Mutations in a minibinder against a Nocardioides SGNH/GDSL hydrolase

The starting design is a 63-residue minibinder that lays two helices and a short strand against an SGNH/GDSL hydrolase family protein from Nocardioides. All structures and binding outcomes here are computational estimates, and none has been measured.

Target sequence: MRIVLVGDSHLERLGVKGEQVGVAAGALVVNAARGGALAADLAAQVRSQSITPDDVVVVSVGTNDAAPAAATPREAFRTHLAAVVDLVRARRWVYLAPPGVVPGAPGAQGRTNAAISWYSQTAEQVFVARRGAVVDTRDLLEDLGDDAFEDDGLHLTERAYDVLLPPLVTASS

Starting design: MAYRKPLTDVEREMLREVARAILADARRRGSGIARMTEDELLARLERRQARGVRVYFTDDDDD

Predicted complex (target, then binder):
């Protein structure tokens, strides 16, 4: 079994900690996620990994679609996600919901948590309809407060990723 | 239908290590959770995981 990571910087920056998820889940972890990815970028990432029904696919998107510079139309966002989950038959789809941003921080770049939540709720609907799993990252990180975010208020700290490892094992197993 | 998957011993030990690390950081900074014991924070993290990780199946799911 493989666990294939696709999406944006929230999964890209999981880095070597993905190996801990793989060991605990009894799987090889492959990370195809790239910083800045939009929902529109997912199909190319998925195609690049030759997904089979033995693979679990973990998806992180929505943070960049919610940025004012992108402002992906909501129905286009849904359509991209629906297309990707229909592109291949995976063992399971796991949605790693966006953690949000620190409002007003340099890395937030005008994003609001209300906008991010609207995209993540849309994504959740798509993945739930495919018998997927959802990792509610904001809720899971609540005890860290601002310690969940790097100084840019966008990217997660090492401690935030530590908190997310057991949830990722559970969702992927 | 959604269900909550029981934690394995490995997953629980991972959560305990996380609780320990969070407390060490909080105690250095004097943050509000610094007064929690490791067991209290572990129990809180277990409850958050039970709530925050949702696995969905249909009634006709064939494994």
């Amino acid at each position: 079994m493989r666990i294939v990571l696709v999406g944006d910087s929230h999964l890209e920056r999981l880095g070597v900690k993905g190996e801990q998820v793989g060991v605990a889940a009894g799987a090889l972890v492959v990370n195809a996620a790239r910083g800045g990815a939009l929902a529109a970028d997912l199909a190319a990432q998925v195609r690049s990994q030759s997904i089979t029904p033995d693979d679990v696919v973990v998806v992180s998107v929505g943070t960049n679609d919610a940025a004012p510079a992108a402002a992906t139309p909501r129905e286009a966002f849904r359509t991209h996600l629906a297309a990707v989950v229909d592109l291949v038959r995976a063992r399971r789809w796991v949605y790693l919901a966006p953690p949000g941003v620190v409002p007003g921080a340099p890395g937030a770049q005008g994003r609001t948590n209300a906008a991010i939540s609207w995209y993540s709720q849309t994504a959740e609907q798509v993945f739930v309809a495919r018998r997927g799993a959802v990792v509610d990252t904001r809720d899971l990180l609540e005890d860290l407060g601002d310690d969940a975010f790097e100084d840019d208020g966008l990217h997660l700290t090492e401690r935030a990723y530590d908190v997310l490892l057991p949830p990722l094992v559970t969702a992927s197993s | 239908m959604a269900y909550r998957k029981p934690l394995t011993d490995v997953e629980r030990e991972m959560l305990r290590e996380v609780a320990r690390a969070i407390l060490a950081d909080a105690r250095r900074r004097g943050s509000g959770i610094a007064r929690m014991t490791e067991d209290e924070l572990l129990a809180r993290l277990e409850r958050r995981q039970a709530r925050g990780v949702r696995v969905y199946f249909t009634d006709d799911d064939d494994d």

The binder's first helix runs along the target helix bearing R159, V163, P166 and T170. Its second helix presents arginines to an acidic patch formed by target D139, E142 and D143. Its strand pairs with the backbone at target V134 and leads into a loop and an acidic tail. Below, target residues are labelled as such, and all others belong to the binder.

1. Predicted affinity following R44Q turns out far lower. R44, in the second helix, lies against target D143 and forms a salt bridge with it, whereas the glutamine design cannot be placed reliably on the target. Loss of the positive charge is the likely cause. The starting design remains the running best.

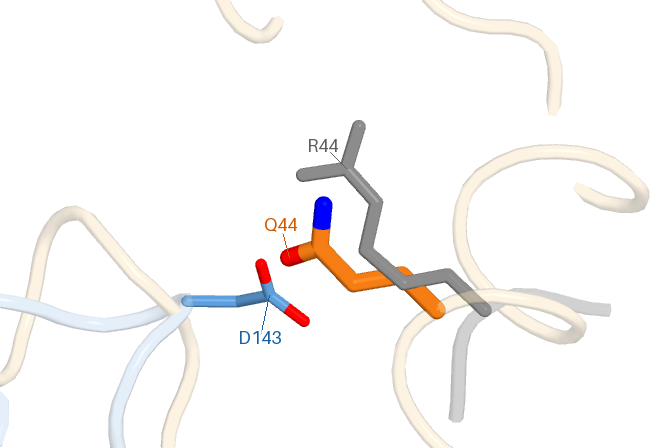
R44Q, overlaid on the earlier design's pose beside target D143, with the old side chain gray, the new one orange and the target blue. These views use one predicted model apiece and draw its polar contacts as dashes; some don't hold up in repeat predictions, and the text doesn't count them.

2. F57D: a better binder, by prediction. The loop phenylalanine only grazes target R131, and the aspartate likewise only grazes target R131 and G132, while R48 gains contact with target L140. An acid may suit the nearby arginine, but these contacts do not clearly explain the gain. F57D is carried forward.

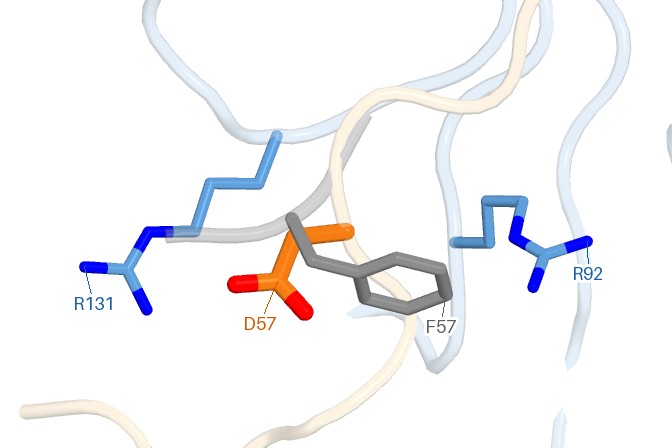
F57D with target R92 and R131.

3. V10T probably makes no difference to modelled binding. Valine and threonine are similar in shape, and both rest against target A24 from the first helix, so the added hydroxyl appears to be tolerated. The mutation is not kept.

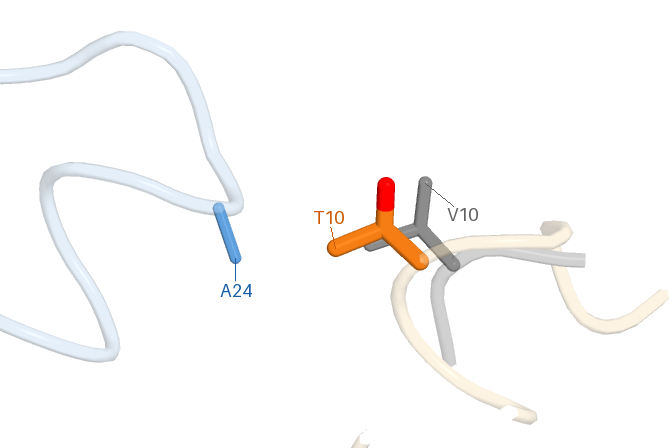
V10T with target A24.

4. The R48G variant, set against the running best, is predicted to be a far weaker binder. From the second helix, R48 forms salt bridges with target D139, E142 and D143 and a hydrogen bond to the backbone of target D139. Glycine retains only a glancing contact with target L140, and may also destabilize the helix. R51 switches from target D139 to E142, apparently without compensating. R48 stays.

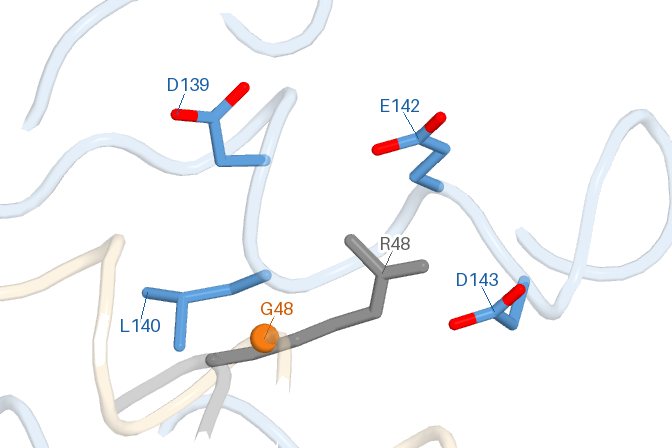
R48G with target D139, L140, E142 and D143.

5. Once I22T/R48Q/Y56W is made, the binder is expected to grip far more loosely, and no dependable bound structure emerges. The mutations shrink the side chain against target L144 and R159, remove a charge from the acidic patch, and enlarge the ring beside target V128, R131 and G132. Their effects cannot be separated, and all are dropped.

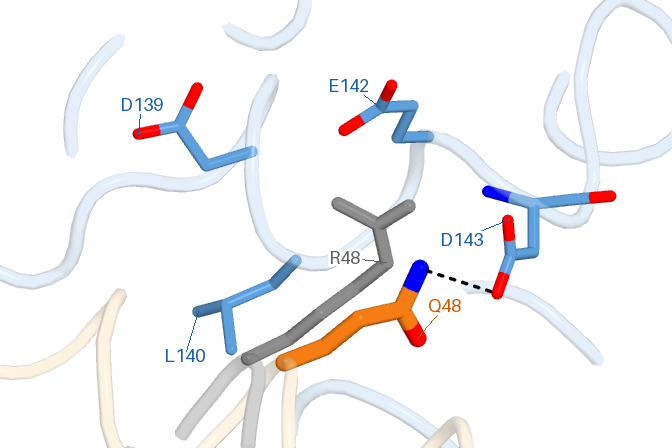
R48Q with target D139, L140, E142 and D143.

6. Computed affinity following E11D is higher. E11, in the first helix, touches target V169 and hydrogen-bonds to target T170, while the shorter aspartate has no persistent partner. Elsewhere, S31 and I33 engage target D147 and D25 settles against target R159, although K5 and M14 lose contacts. The shorter side chain may let the binder seat itself differently. E11D joins F57D in the running best.

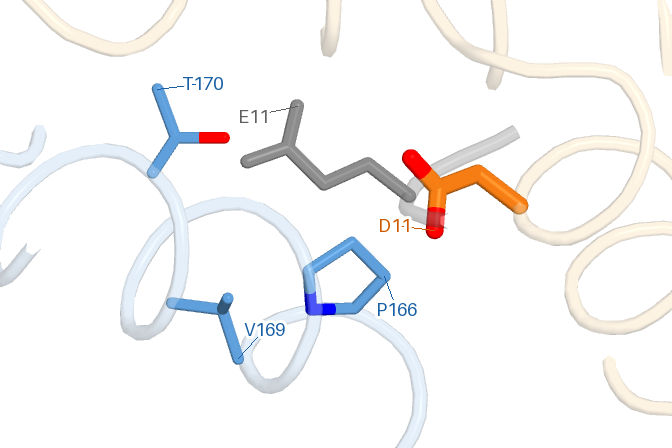
E11D with target P166, V169 and T170.

7. L45F/Q49H/V55I: a better binder in the prediction. In the second helix, F45 keeps leucine's contact with target V163 and also reaches target L144. H49 gives up glutamine's contact with target L140 and its hydrogen bond to the backbone of target V163, instead lying across target P166, P167 and T170 and hydrogen-bonding to that threonine. In the strand, I55 packs against target A133 and T170, where valine made only marginal contacts. Fuller packing plausibly explains the joint gain, and all three are carried forward.

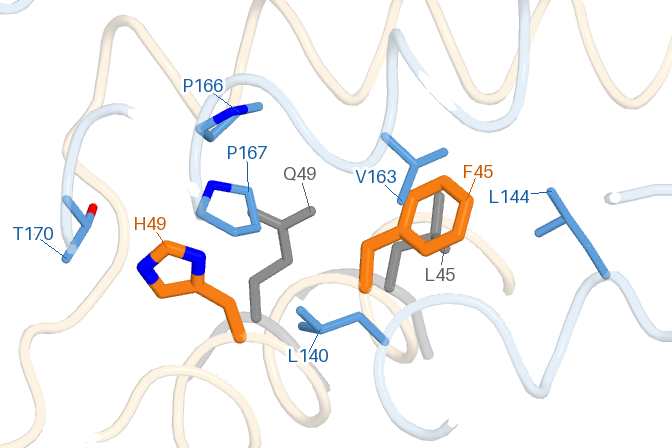
Q49H and L45F with target L140, L144, V163, P166, P167 and T170.

8. F45L is predicted to impair binding. Where phenylalanine sits against target L144 and V163, leucine merely brushes them and target L140. This reversion isolates position 45 and suggests that the larger ring fills the hydrophobic patch better. F45 stays.

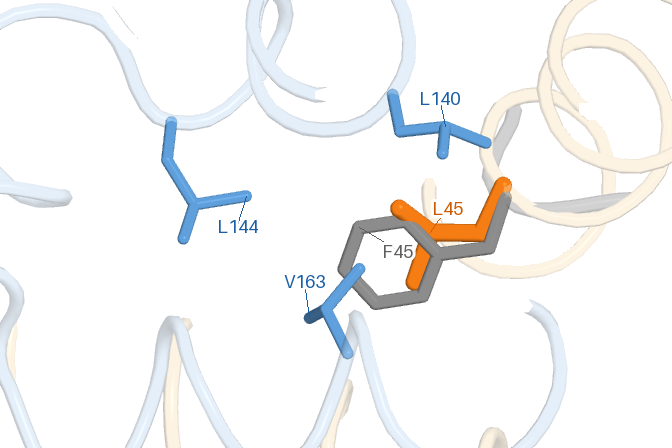
F45L with target L140, L144 and V163.

9. The I55L variant is modelled as about equivalent to the running best. Packing against target A133 and T170 loosens, and Y56 loses its backbone hydrogen bond with target G132. These losses carry no evident cost, suggesting some latitude in side-chain shape here. I55 is retained.

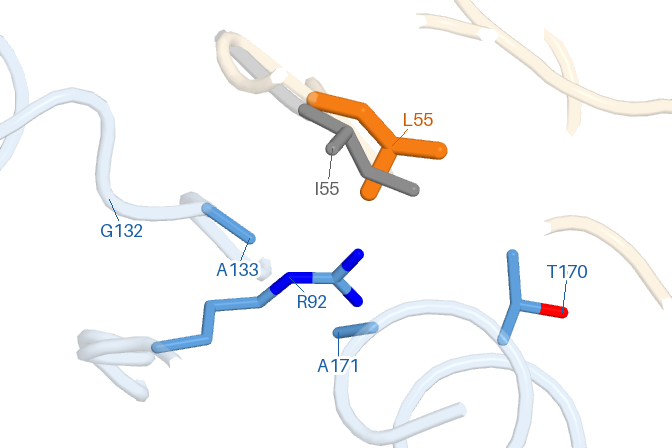
I55L with target R92, G132, A133, T170 and A171.

10. With V18P/I33L/I55F, the binder is expected to grip more loosely. P18 still touches target D162, L33 largely withdraws from target L144 and D147, and F55 adds contacts with target R92 and A171. H49, R54 and Y56 lose some packing, and K5 approaches the like-charged target R92. Proline may distort the first helix, but its effect is not isolated. None is kept.

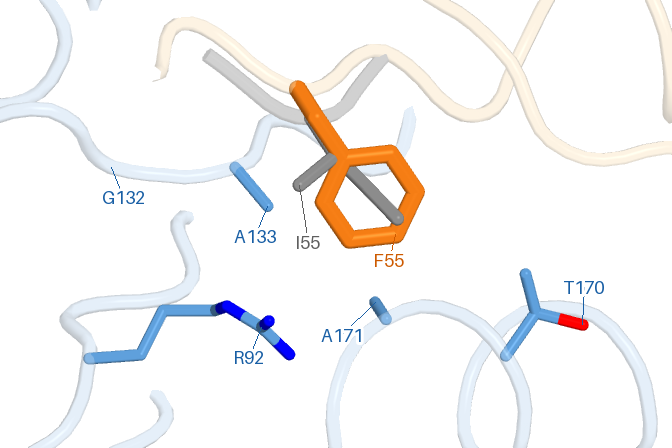
I55F with target R92, G132, A133, T170 and A171.

11. Predicted affinity following D57F is essentially unchanged. In the running best, D57 now forms salt bridges with target R92 and R131. Phenylalanine replaces them with packing on the former and a backbone hydrogen bond to the latter, perhaps an even trade. The advantage of aspartate in design 2 thus seems to depend on context. D57 stays.

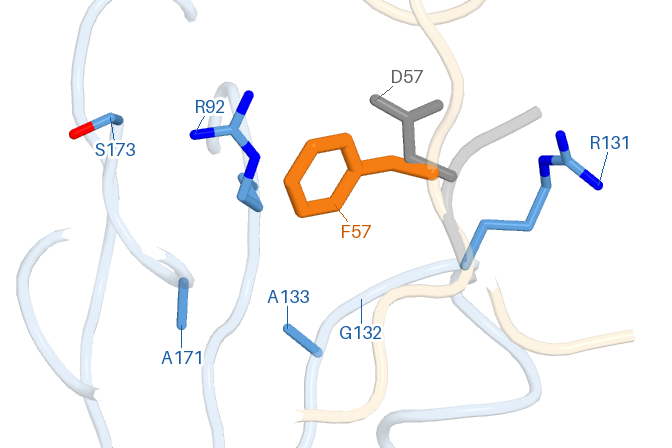
D57F with target R92, R131, G132, A133, A171 and S173.

12. I33L: no appreciable change in computed binding. This loop residue keeps its contact with target D147 and loses that with target L144, which appears dispensable. The result points toward the other mutations, or their combination, as the problem in design 10. I33 is retained.

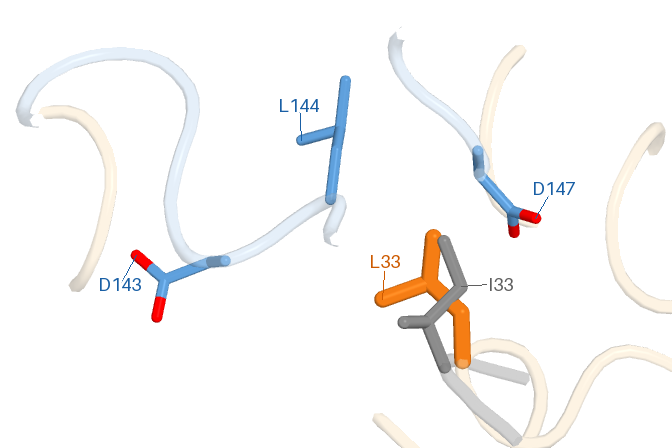
I33L with target D143, L144 and D147.

13. V18N/D25L/D61N is predicted to impair binding severely. N18 adds a hydrogen bond to the backbone of target D162, but L25 exchanges a salt bridge with target R159 for contact with target D147, and N61 in the tail loses the salt bridge with target R131. The lost charge pairs may outweigh the gains, though no single mutation can be blamed. All are discarded.

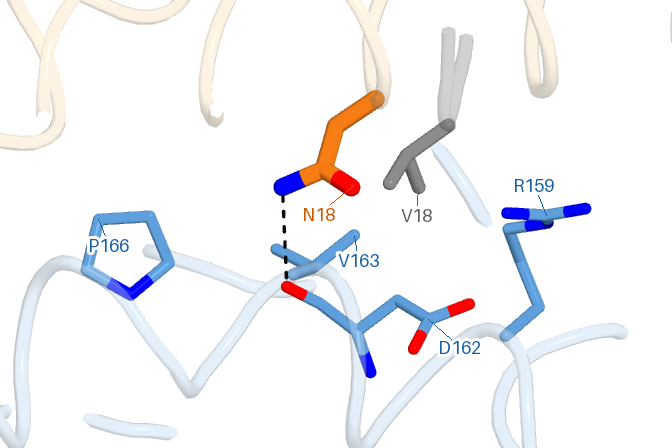
V18N with target R159, D162, V163 and P166.

14. Set against the running best, Y56S is a weaker binder in the model. The tyrosine just past the strand covers target V128, R131 and G132 and makes a backbone hydrogen bond with that glycine. Serine keeps only the contact with target R131, suggesting that the ring both supplies packing and holds the backbone in place. Y56 stays.

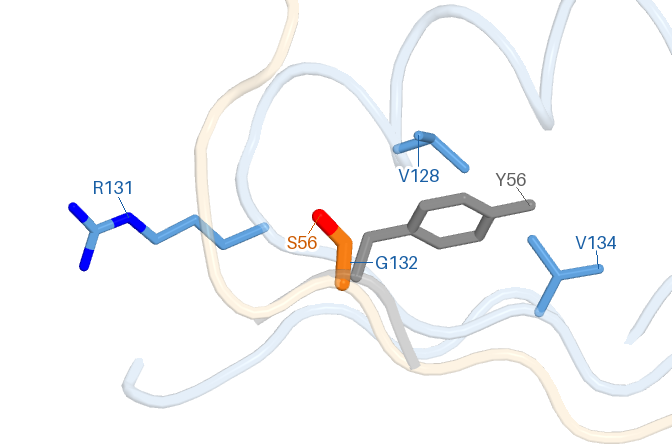
Y56S with target V128, R131, G132 and V134.

15. Once I22V is made, the predicted grip is looser. Valine still meets target L144 and R159 from the first helix, but I33 loses contact with target L144 and R48 loses its salt bridge with target E142. The smaller side chain may fill the site less well and shift its neighbours. I22 is retained.

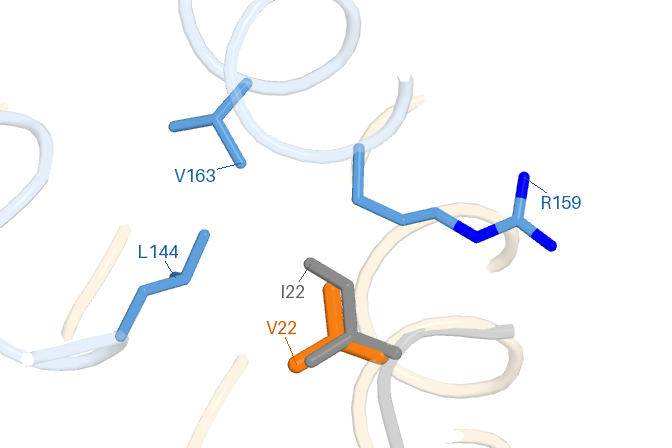
I22V with target L144, R159 and V163.

16. Modelled affinity following D11E turns out lower. D11 by now touches target P166, and glutamate keeps that contact while regaining target V169 and hydrogen bonds to target T170. The added contacts do not explain the decline, but it agrees with design 6, so accommodating the longer side chain may carry a cost. D11 stays.

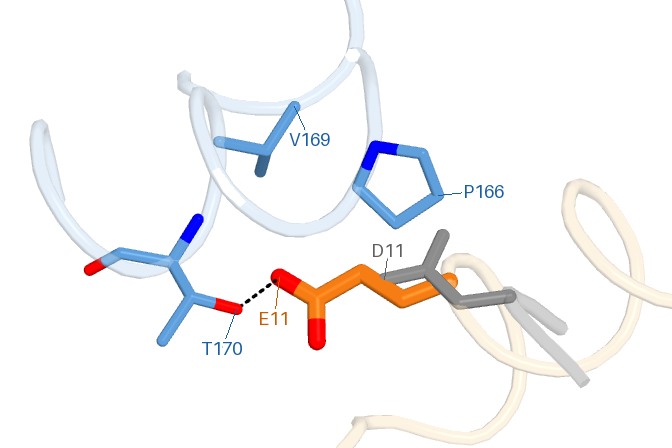
D11E with target P166, V169 and T170.

17. A21Y: a far worse binder, by prediction. A21 sits against target R159 on the first helix, and the tyrosine design has no reliable bound arrangement. There is probably too little room for a large ring between the helices. A21 is kept.

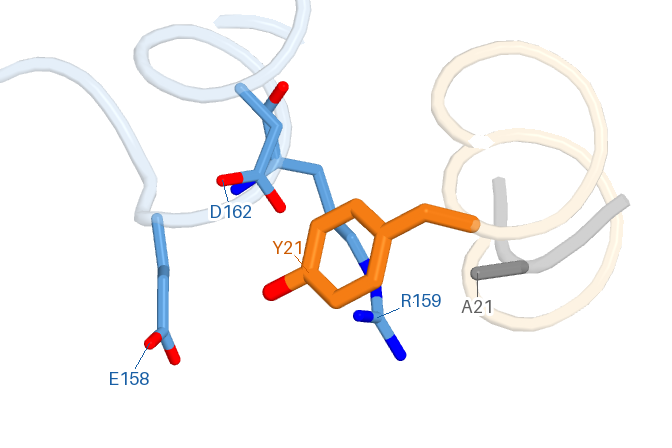
A21Y, overlaid on the earlier design's pose, with target E158, R159 and D162.

18. H49T is expected to impair binding greatly. Threonine touches only target P167, losing histidine's packing against target P166 and T170 and its hydrogen bond to the latter. It is probably too short to span this surface, and its branching is less suited to a helix. H49 stays.

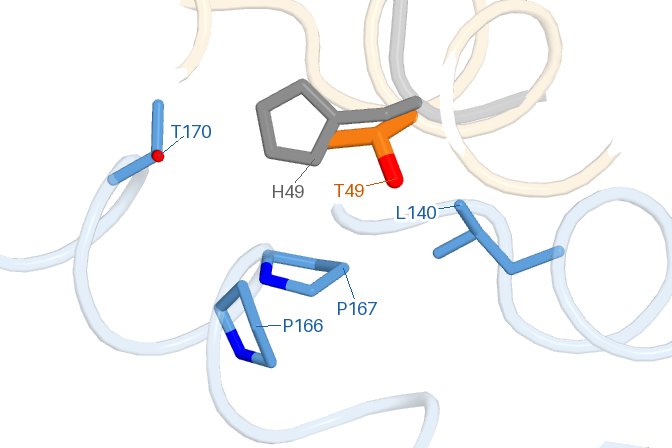
H49T with target L140, P166, P167 and T170.

19. The I22N/R48F/D57A variant is computed to be far weaker than the running best, and its position on the target is uncertain. It puts a polar group beside target L144 and removes the charges that pair with the acidic patch and with target R92 and R131. Designs 4, 11 and 15 make positions 22 and 48 the likelier causes, though neither is isolated here. None is kept.

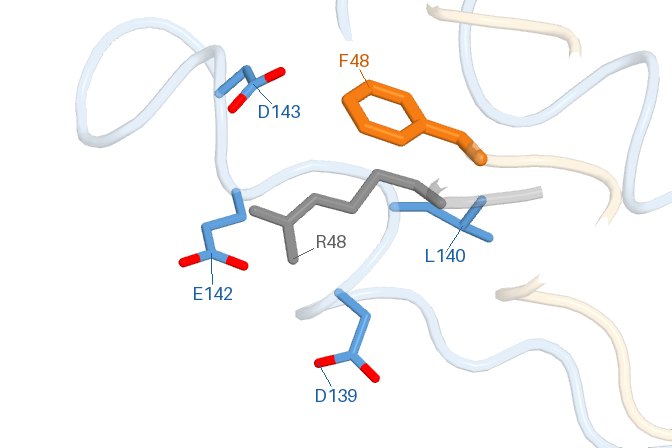
R48F with target D139, L140, E142 and D143.

The best design overall is design 7, which carries E11D/L45F/Q49H/V55I/F57D. It is predicted to bind far better than the starting design, with a confidently modelled interface.

Final design: MAYRKPLTDVDREMLREVARAILADARRRGSGIARMTEDELLARFERRHARGVRIYDTDDDDD

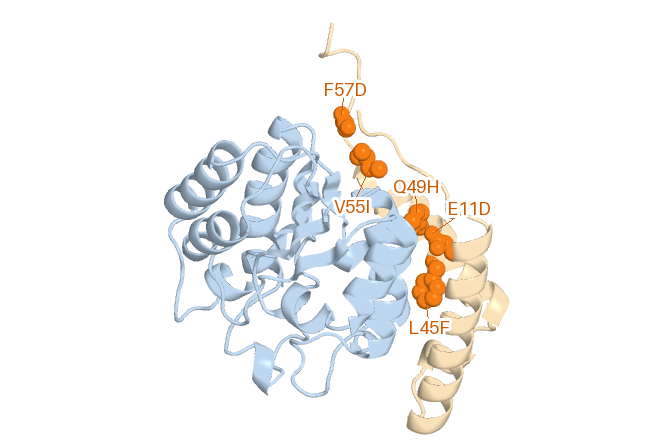
The final complex, with the target pale blue, the binder pale orange and the side chains that differ from the start as orange spheres.

The predictions favor a binder that combines close packing with complementary charge. They favor arginines at 44 and 48 facing target D139, E142 and D143, and isoleucine at 22 with phenylalanine at 45 over the hydrophobic patch around target L144 and V163. Histidine at 49 suits target P166, P167 and T170, and tyrosine at 56 covers target V128 and R131 beside the paired strand. Acids at 25 and 61, opposite target R159 and R131, may also help, although the evidence comes from a combined mutation.

Smaller side chains are preferred at two sites: alanine over tyrosine at 21, and aspartate over glutamate at 11. Positions 10, 33 and 55 tolerate conservative changes, and 57 accepts aspartate or phenylalanine in the final background. The predictions argue against removing the charge at 44 or 48, shrinking 22, 45, 49 or 56, adding bulk at 21 and, less certainly, placing proline in the first helix.